# Reshaping a nanobody against a Synergistales thioesterase domain-containing protein

The nanobody covers a patch of β-strands and neighbouring loops on a thioesterase domain-containing protein from Synergistales. The surface mixes nonpolar side chains, charged groups and exposed backbone. Nothing here is measured: every structure and outcome is a computed prediction.

Target sequence: MRDEDLAQRLSVSVSTIRLDRALLGVPELRERMRKAVEQARSRLRSLKHEEVMGELLALEPNAWAISVMVPTKEMAFRHTDMVADHHIYSQASSLAVAVVEADLVVTGAARVRFRAPVRIGDKLIARAKVGTHKRNSYIVSVRSKVDEREVFVGKFIVVVLDGEKSA

Starting nanobody: QVQLQESGGGVVGPGGSLRLACAFSGRTFSPSSVAWFRQTPGEERDFVAAITKSDKITSYGDFVEGRFTITRDNAKNTVNLQMNFLKPEDTADYYCAALVRSPRRRASYYWGQGTQVTVSS

The predicted pose of the binder on its target:
């Protein structure tokens, strides 16, 4: 795909596309790509956060939240009872988004560690805590446990797209 | 049309027990999670306990220290909070809250009117 074709699809300049292809990780290019993605997503009006993974157990907006998930066989690797990591991540990520009180949010970045396996039938409890908040960005920490064993830790940068927070 | 009604509050001595009940009603209303919160005048609301609908999985605030038990009867649309070994610090208004998702996918609570628990020496 030529740079001009991609620029039209994303409604950005050709020079922005060329820099992104040539200079990986350049902060200005990363920000422009983020804005282009945000503009495209705002037009979709999707049900983007309607499916919090598992059940939301408790919530204090912009402070903390708790969800629970009991993995089923469909979530496990074939021929094992080990739950695939992306389901564990999905529970944590969706909770991090849900705790931020805003109409439209996306995850900007995440740093995660899978500390122990999760098996079918485990009662997986994820706890999110909101930490630092700067402008439209929230840092949300999520720790997930089965009983007393910590199986997942994540830090998520959640970005509010509508520019205003609801009270 | 959703209504929550707490009951079971009262006055009890230290070390005593009370059983709070939350009845919720409304056509086809069955919240995914029901929680208890408590509040002392002039202070922020404390999370006490919550329970899910499906697997009846529970979580408790740290101050509970194993003294309270939340239970749920989906057929009767009730949630109960058994409170044992009560301390003067447990004196507060206790609120039942039903957690539902809004059309914009943010969860929010429907609140009851509260029931007073007083633990006096």
């Amino acid at each position: 795909m030529r740079d001009e074709d991609l620029a039209q699809r994303l409604s950005v300049s050709v020079s922005t596309i060329r820099l992104d292809r040539a200079l990986l990780g350049v902060p200005e290019l990363r920000e422009r790509m983020r804005k282009a993605v945000e503009q495209a997503r705002s037009r979709l009006r999707s049900l983007k956060h309607e499916e919090v993974m598992g059940e939301l157990l408790a919530l204090e907006p912009n402070a903390w939240a708790i969800s629970v998930m009991v993995p089923t066989k469909e979530m496990a690797f074939r021929h094992t009872d080990m739950v695939a990591d992306h389901h564990i991540y999905s529970q944590a990520s969706s909770l991090a988004v849900a705790v931020v009180e805003a109409d439209l949010v996306v995850t900007g970045a995440a740093r995660v560690r899978f500390r122990a396996p999760v098996r079918i039938g485990d009662k997986l409890i994820a706890r999110a805590k909101v930490g630092t908040h700067k402008r439209n960005s929230y840092i949300v920490s999520v720790r997930s446990k089965v009983d007393e064993r910590e199986v997942f830790v994540g830090k998520f940068i959640v970005v509010v797209l509508d520019g205003e927070k609801s009270a | 049309q959703v209504q929550l009604q707490e009951s079971g509050g009262g006055v009890v001595g230290p070390g005593g027990s009370l059983r709070l009940a939350c009845a919720f009603s409304g056509r086809t209303f069955s919240p995914s999670s029901v929680a208890w919160f408590r509040q002392t005048p002039g202070e922020e609301r404390d999370f006490v306990a919550a329970i899910t609908k499906s697997d009846k999985i529970t979580s408790y605030g740290d101050f509970v220290e194993g003294r309270f038990t939340i239970t749920r009867d989906n057929a009767k649309n009730t949630v109960n909070l058994q409170m044992n070994f009560l301390k003067p610090e447990d004196t507060a208004d206790y609120y039942c809250a039903a957690l539902v998702r809004s059309p914009r996918r943010r969860a929010s609570y429907y609140w009851g009117q509260g029931t007073q628990v007083t633990v006096s020496s």

Both chains are numbered sequentially, without an antibody numbering scheme. Substitutions are always in the binder, and each round is compared with the current lead, initially the starting design.

## Round 1

S54G, I57L and Y109I together are predicted to be harmful. In the lead, CDR2 residue Ser54 hydrogen-bonds to target Glu55, its neighbour Ile57 rests on target Val68 and Lys123, and CDR3 residue Tyr109 hydrogen-bonds to the backbone of target Leu59. Losing two hydroxyl groups may matter, but the variant has no reliable pose to inspect.

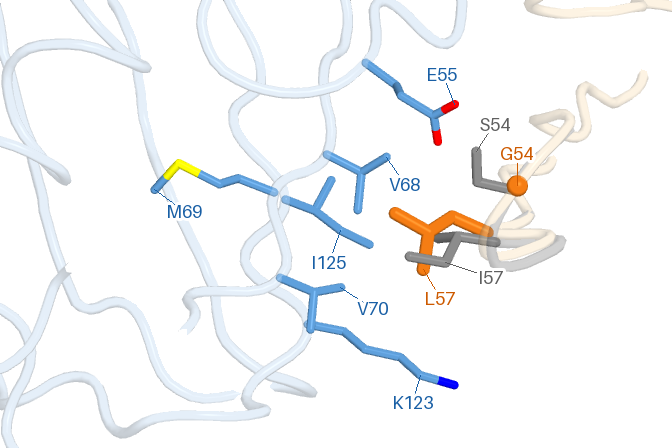
I57L and S54G overlaid on the earlier pose near target Glu55, Val68 and Lys123, with old side chains gray, new ones orange and target residues blue. Throughout, dashed lines are the polar contacts of just the one model drawn; a bond that most other predictions lack is treated as absent in the text.

## Round 2

Combining T52I and D55V in CDR2 with R105W in CDR3 ranks worse. Binder Thr52 originally lies against target Glu55 and Leu57, while the other two positions only graze the target. All three replacements are more hydrophobic, which may suit these partly polar surroundings poorly, but the variant's placement is too uncertain to tell.

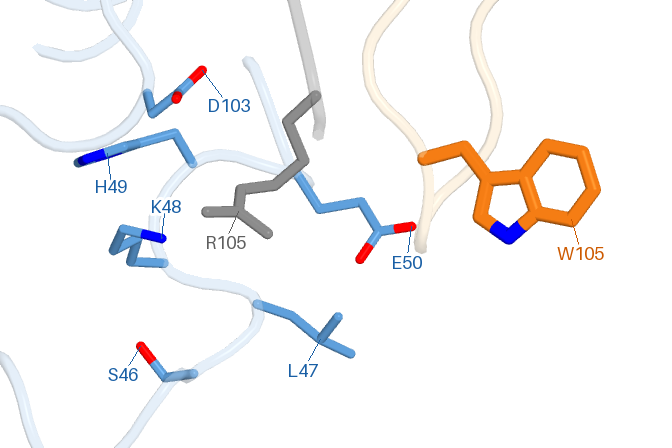
R105W overlaid on the earlier pose near target His49 and Asp103.

## Round 3

S59Y, in CDR2, is predicted to be helpful and becomes the current lead. Serine contacts only target Leu57, whereas tyrosine also reaches Ile66 and Ile125. Its broad ring probably covers nonpolar surface that serine leaves open. Nearby, the backbone of binder Thr58 gains a hydrogen bond to target Lys123.

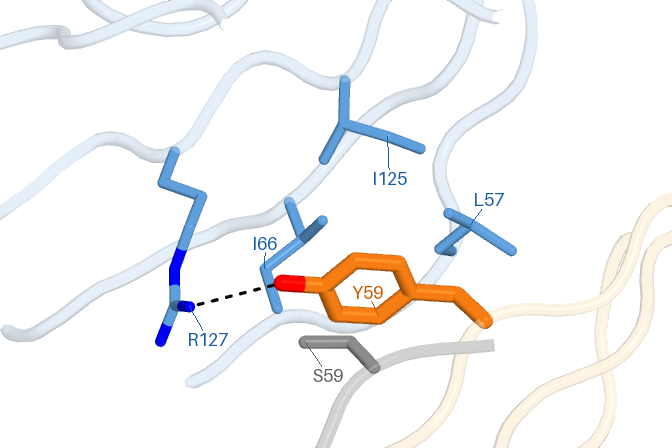
S59Y beside target Leu57, Ile66, Ile125 and Arg127.

## Round 4

With Y59L, the design ranks worse. Tyrosine's packing against target Leu57, Ile66 and Ile125 gives way to an uncertain pose. Since leucine is also nonpolar, the ring's reach, flat shape or hydroxyl group probably matters too.

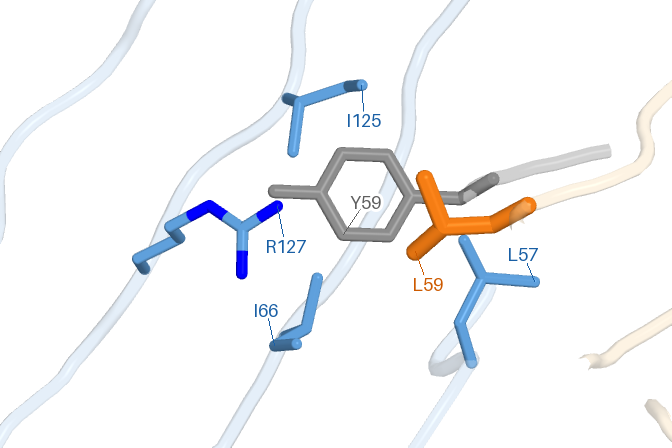
Y59L beside target Leu57, Ile66 and Ile125.

## Round 5

I57E, T58S and R104L together rank far worse, and the complex cannot be modelled with confidence. In the lead, binder Ile57 contacts target Val68 and Lys123, Thr58 bonds to that lysine through its backbone, and Arg104 has no lasting partner. A charge against valine could be costly, though no substitution is isolated here.

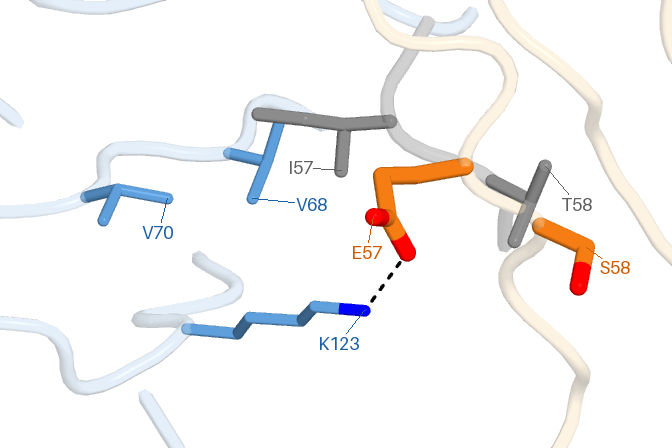
I57E and T58S near target Val68, Val70 and Lys123.

## Round 6

Pairing T58S with R101Y ranks better, and both are carried forward. In CDR3, Arg101 only brushes target Glu50, while Tyr101 settles against target His49, plausibly a favorable meeting of rings. Binder Ser58 loses threonine's backbone bond to target Lys123, and binder Ser33 loses its bond to the backbone of target Leu57. The new packing may outweigh such losses, but the two substitutions share the result.

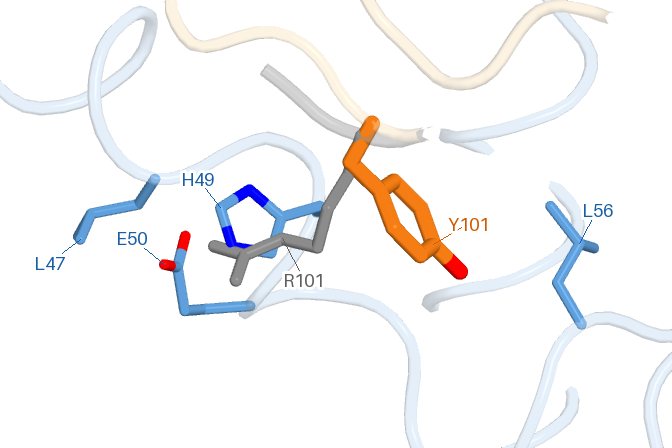
R101Y near target His49, Glu50 and Leu56.

## Round 7

S58D, Y101D and R106Q are predicted to be very harmful as a set. Binder Asp58 gains a salt bridge and a backbone hydrogen bond to target Lys123, and Asp101 hydrogen-bonds to target His49 while still packing against it. However, Gln106 loses arginine's bond to the backbone of target Ala102, and the nanobody shifts. Attractive local contacts apparently need not add up to a better interface.

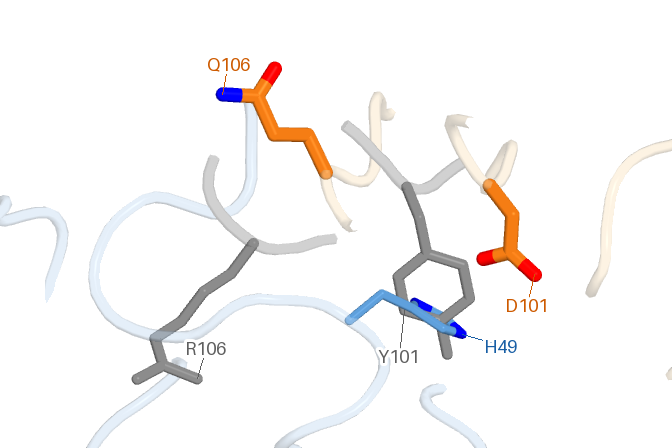
R106Q and Y101D with target His49, the old binder overlaid on the new pose.

## Round 8

The CDR3 substitutions R105G, A107P and S108Y rank better, giving a new lead. Binder Pro107 nestles against target Leu56 and Leu59, which alanine hardly reaches. Position 105 remains marginal, and 108 has no steady contact. Elsewhere, binder Arg104 gains a salt bridge to target Asp103, and Arg106 a bond to the backbone of target Ala98. Proline may supply both nonpolar surface and loop rigidity, although its contribution is not isolated.

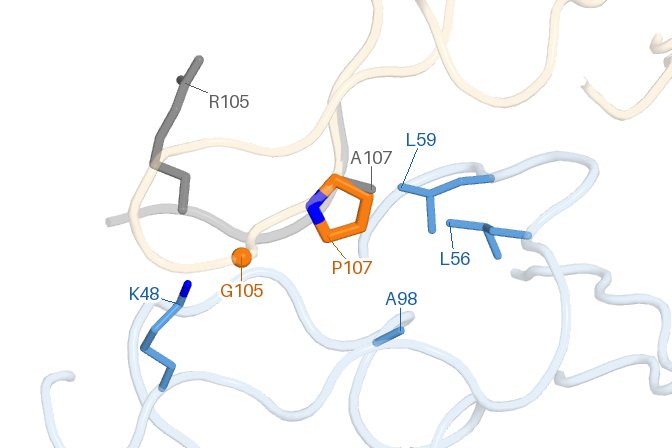
R105G and A107P near target Lys48, Leu56 and Leu59, the old binder overlaid on the new pose.

## Round 9

Y59S with Y101F is predicted to be harmful. Binder Phe101 packs against target His49 and Leu56, where tyrosine by now makes only light contact. Binder Ser59 retains tyrosine's hydrogen bond to target Arg127 but gives up Leu57, Ile66 and Ile125. That lost packing is the likelier cause, consistent with round 3.

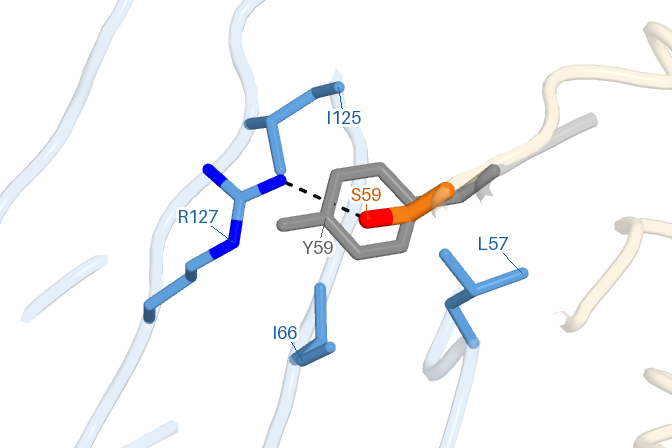
Y59S beside target Leu57, Ile66, Ile125 and Arg127.

## Round 10

I57L alone is predicted to be harmless, ranking about level with the current lead, which stays unchanged. The side chain keeps target Val68 and trades Lys123 for Val70. These similarly sized aliphatic residues seem to fit about equally well.

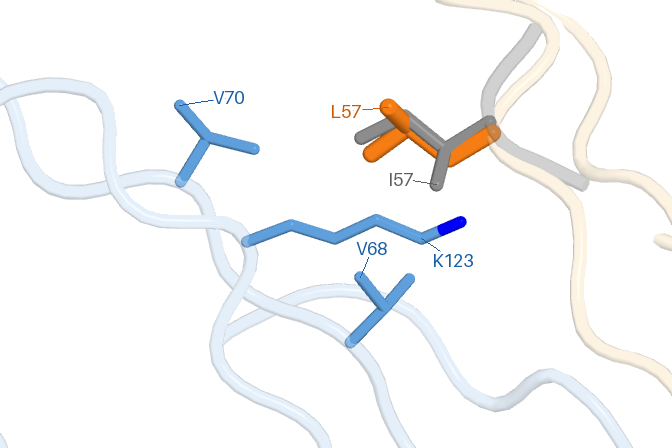
I57L beside target Val68, Val70 and Lys123.

## Round 11

I57Y ranks worse. The ring keeps target Val68 and Lys123 and adds target Leu57 and Ile125, while binder Ser54 gains hydrogen bonds to target Glu55. Binder Tyr59, however, loses its contact with Ile125. The two tyrosines may compete for the same surface.

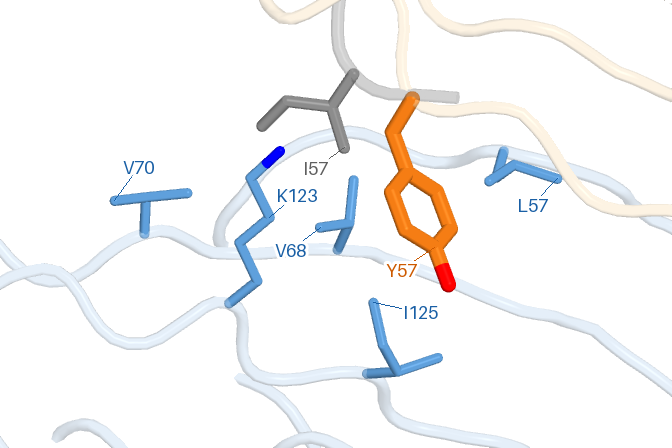
I57Y among target Leu57, Val68, Lys123 and Ile125.

## Round 12

Together, S54P, I57W and R106K rank far worse. Binder Pro54 contacts target Glu55 more fully than serine does, and Trp57 trades target Val68 for Val70. Binder Arg106 bonds to the backbone of target Ala98, Val100 and Ala102, whereas lysine merely leans on target Glu101. Lysine keeps the charge but lacks arginine's spread of hydrogen-bond donors, which may explain part of the decline.

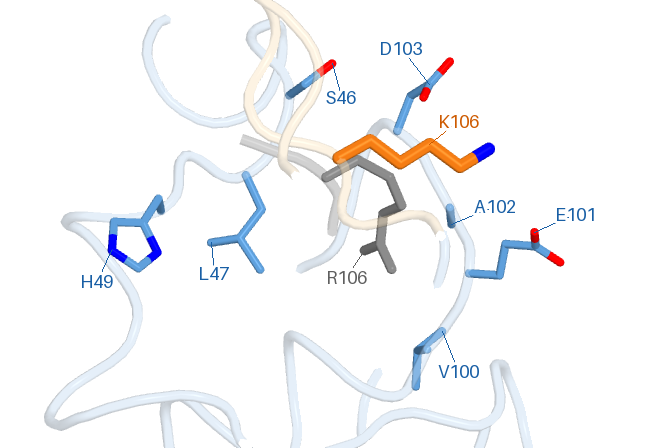
R106K near target Val100, Glu101 and Ala102.

## Round 13

D55G, K56D and I57L, all in CDR2, are predicted to be helpful and enter the lead. Binder Leu57 keeps target Val68 and Lys123 and adds Val70. Binder Ser33 regains its bond to the backbone of target Leu57, although Thr52 and Tyr59 stop packing on that residue. Binder positions 55 and 56 make no steady contact before or after. Because I57L alone is neutral, they presumably contribute indirectly, perhaps through loop shape.

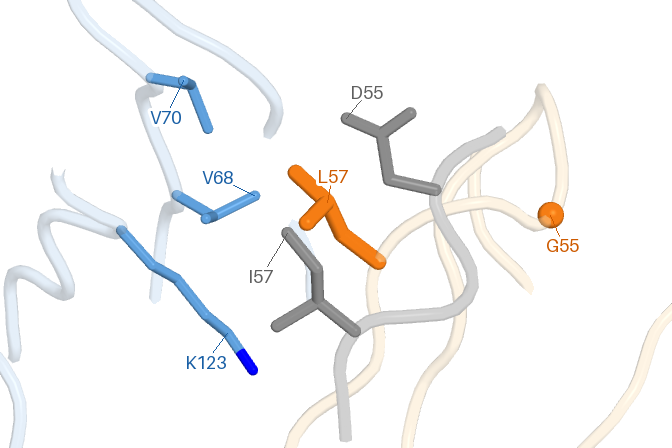
I57L and D55G near target Val68, Val70 and Lys123.

## Round 14

S33F, in CDR1, is predicted to be very harmful. Serine hydrogen-bonds to the backbone of target Leu56 and Leu57 and packs against the latter. With phenylalanine, no dependable pose emerges. The ring lacks serine's hydroxyl and is probably too bulky for such a close approach.

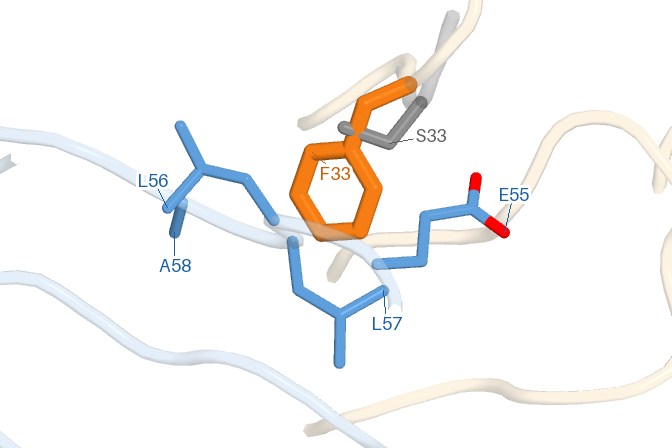
S33F overlaid on the earlier pose beside target Leu56 and Leu57.

## Round 15

A variant carrying Y59G, Y101V and R106M ranks far worse. Binder Gly59 gives up the packing on target Ile66 and Ile125, and Val101 loses target His49. Met106 contacts target Pro61 and Glu101, where arginine now only skims target residues 101–103. Its new contacts apparently cannot offset the removal of both aromatic rings.

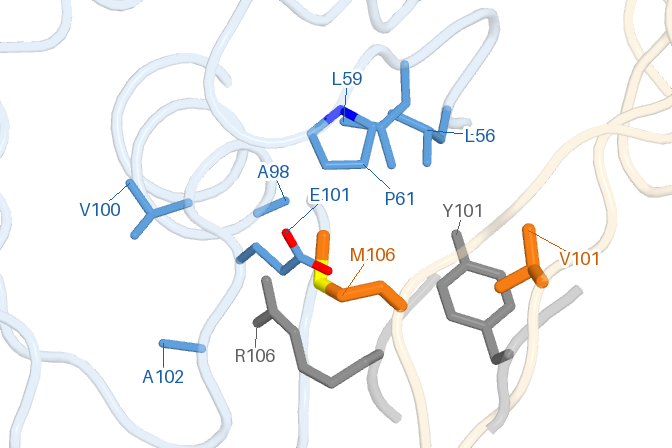
R106M and Y101V near target Leu56, Pro61 and Glu101.

## The final design

The best design is the lead from round 13, carrying D55G, K56D, I57L, T58S, S59Y, R101Y, R105G, A107P and S108Y. It ranks far better than the start, and its interface is predicted with confidence.

Final nanobody: QVQLQESGGGVVGPGGSLRLACAFSGRTFSPSSVAWFRQTPGEERDFVAAITKSGDLSYYGDFVEGRFTITRDNAKNTVNLQMNFLKPEDTADYYCAALVYSPRGRPYYYWGQGTQVTVSS

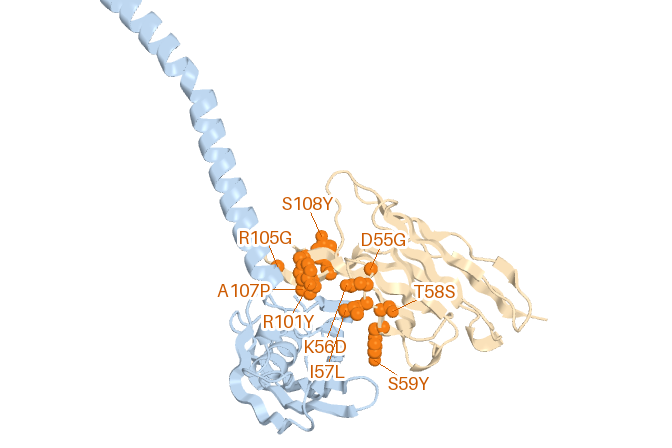
The final complex, with the target pale blue, the binder pale orange and side chains differing from the start as orange spheres.

## What this target wants

The predictions favor close contact along the target strand from Glu55 to Glu60. A small hydrogen-bonding serine at binder position 33 meets its backbone, as does Tyr109. Binder Ala50, Leu99 and Pro107 cover its leucines, while framework Phe37 and Phe47 pack on target Trp64 and framework Arg45 pairs with target Glu60.

In CDR2, the models favor tyrosine at 59, over target Ile66 and Ile125, and leucine or isoleucine at 57, against target Val68. In CDR3, they support tyrosine at 101 beside target His49 and arginine at 106, though this evidence comes only from combined substitutions.

The clearest things to avoid are a bulky ring at binder position 33, a smaller residue at 59 and an aromatic residue at 57. Additional contacts alone do not ensure a better prediction, particularly when established ones are lost.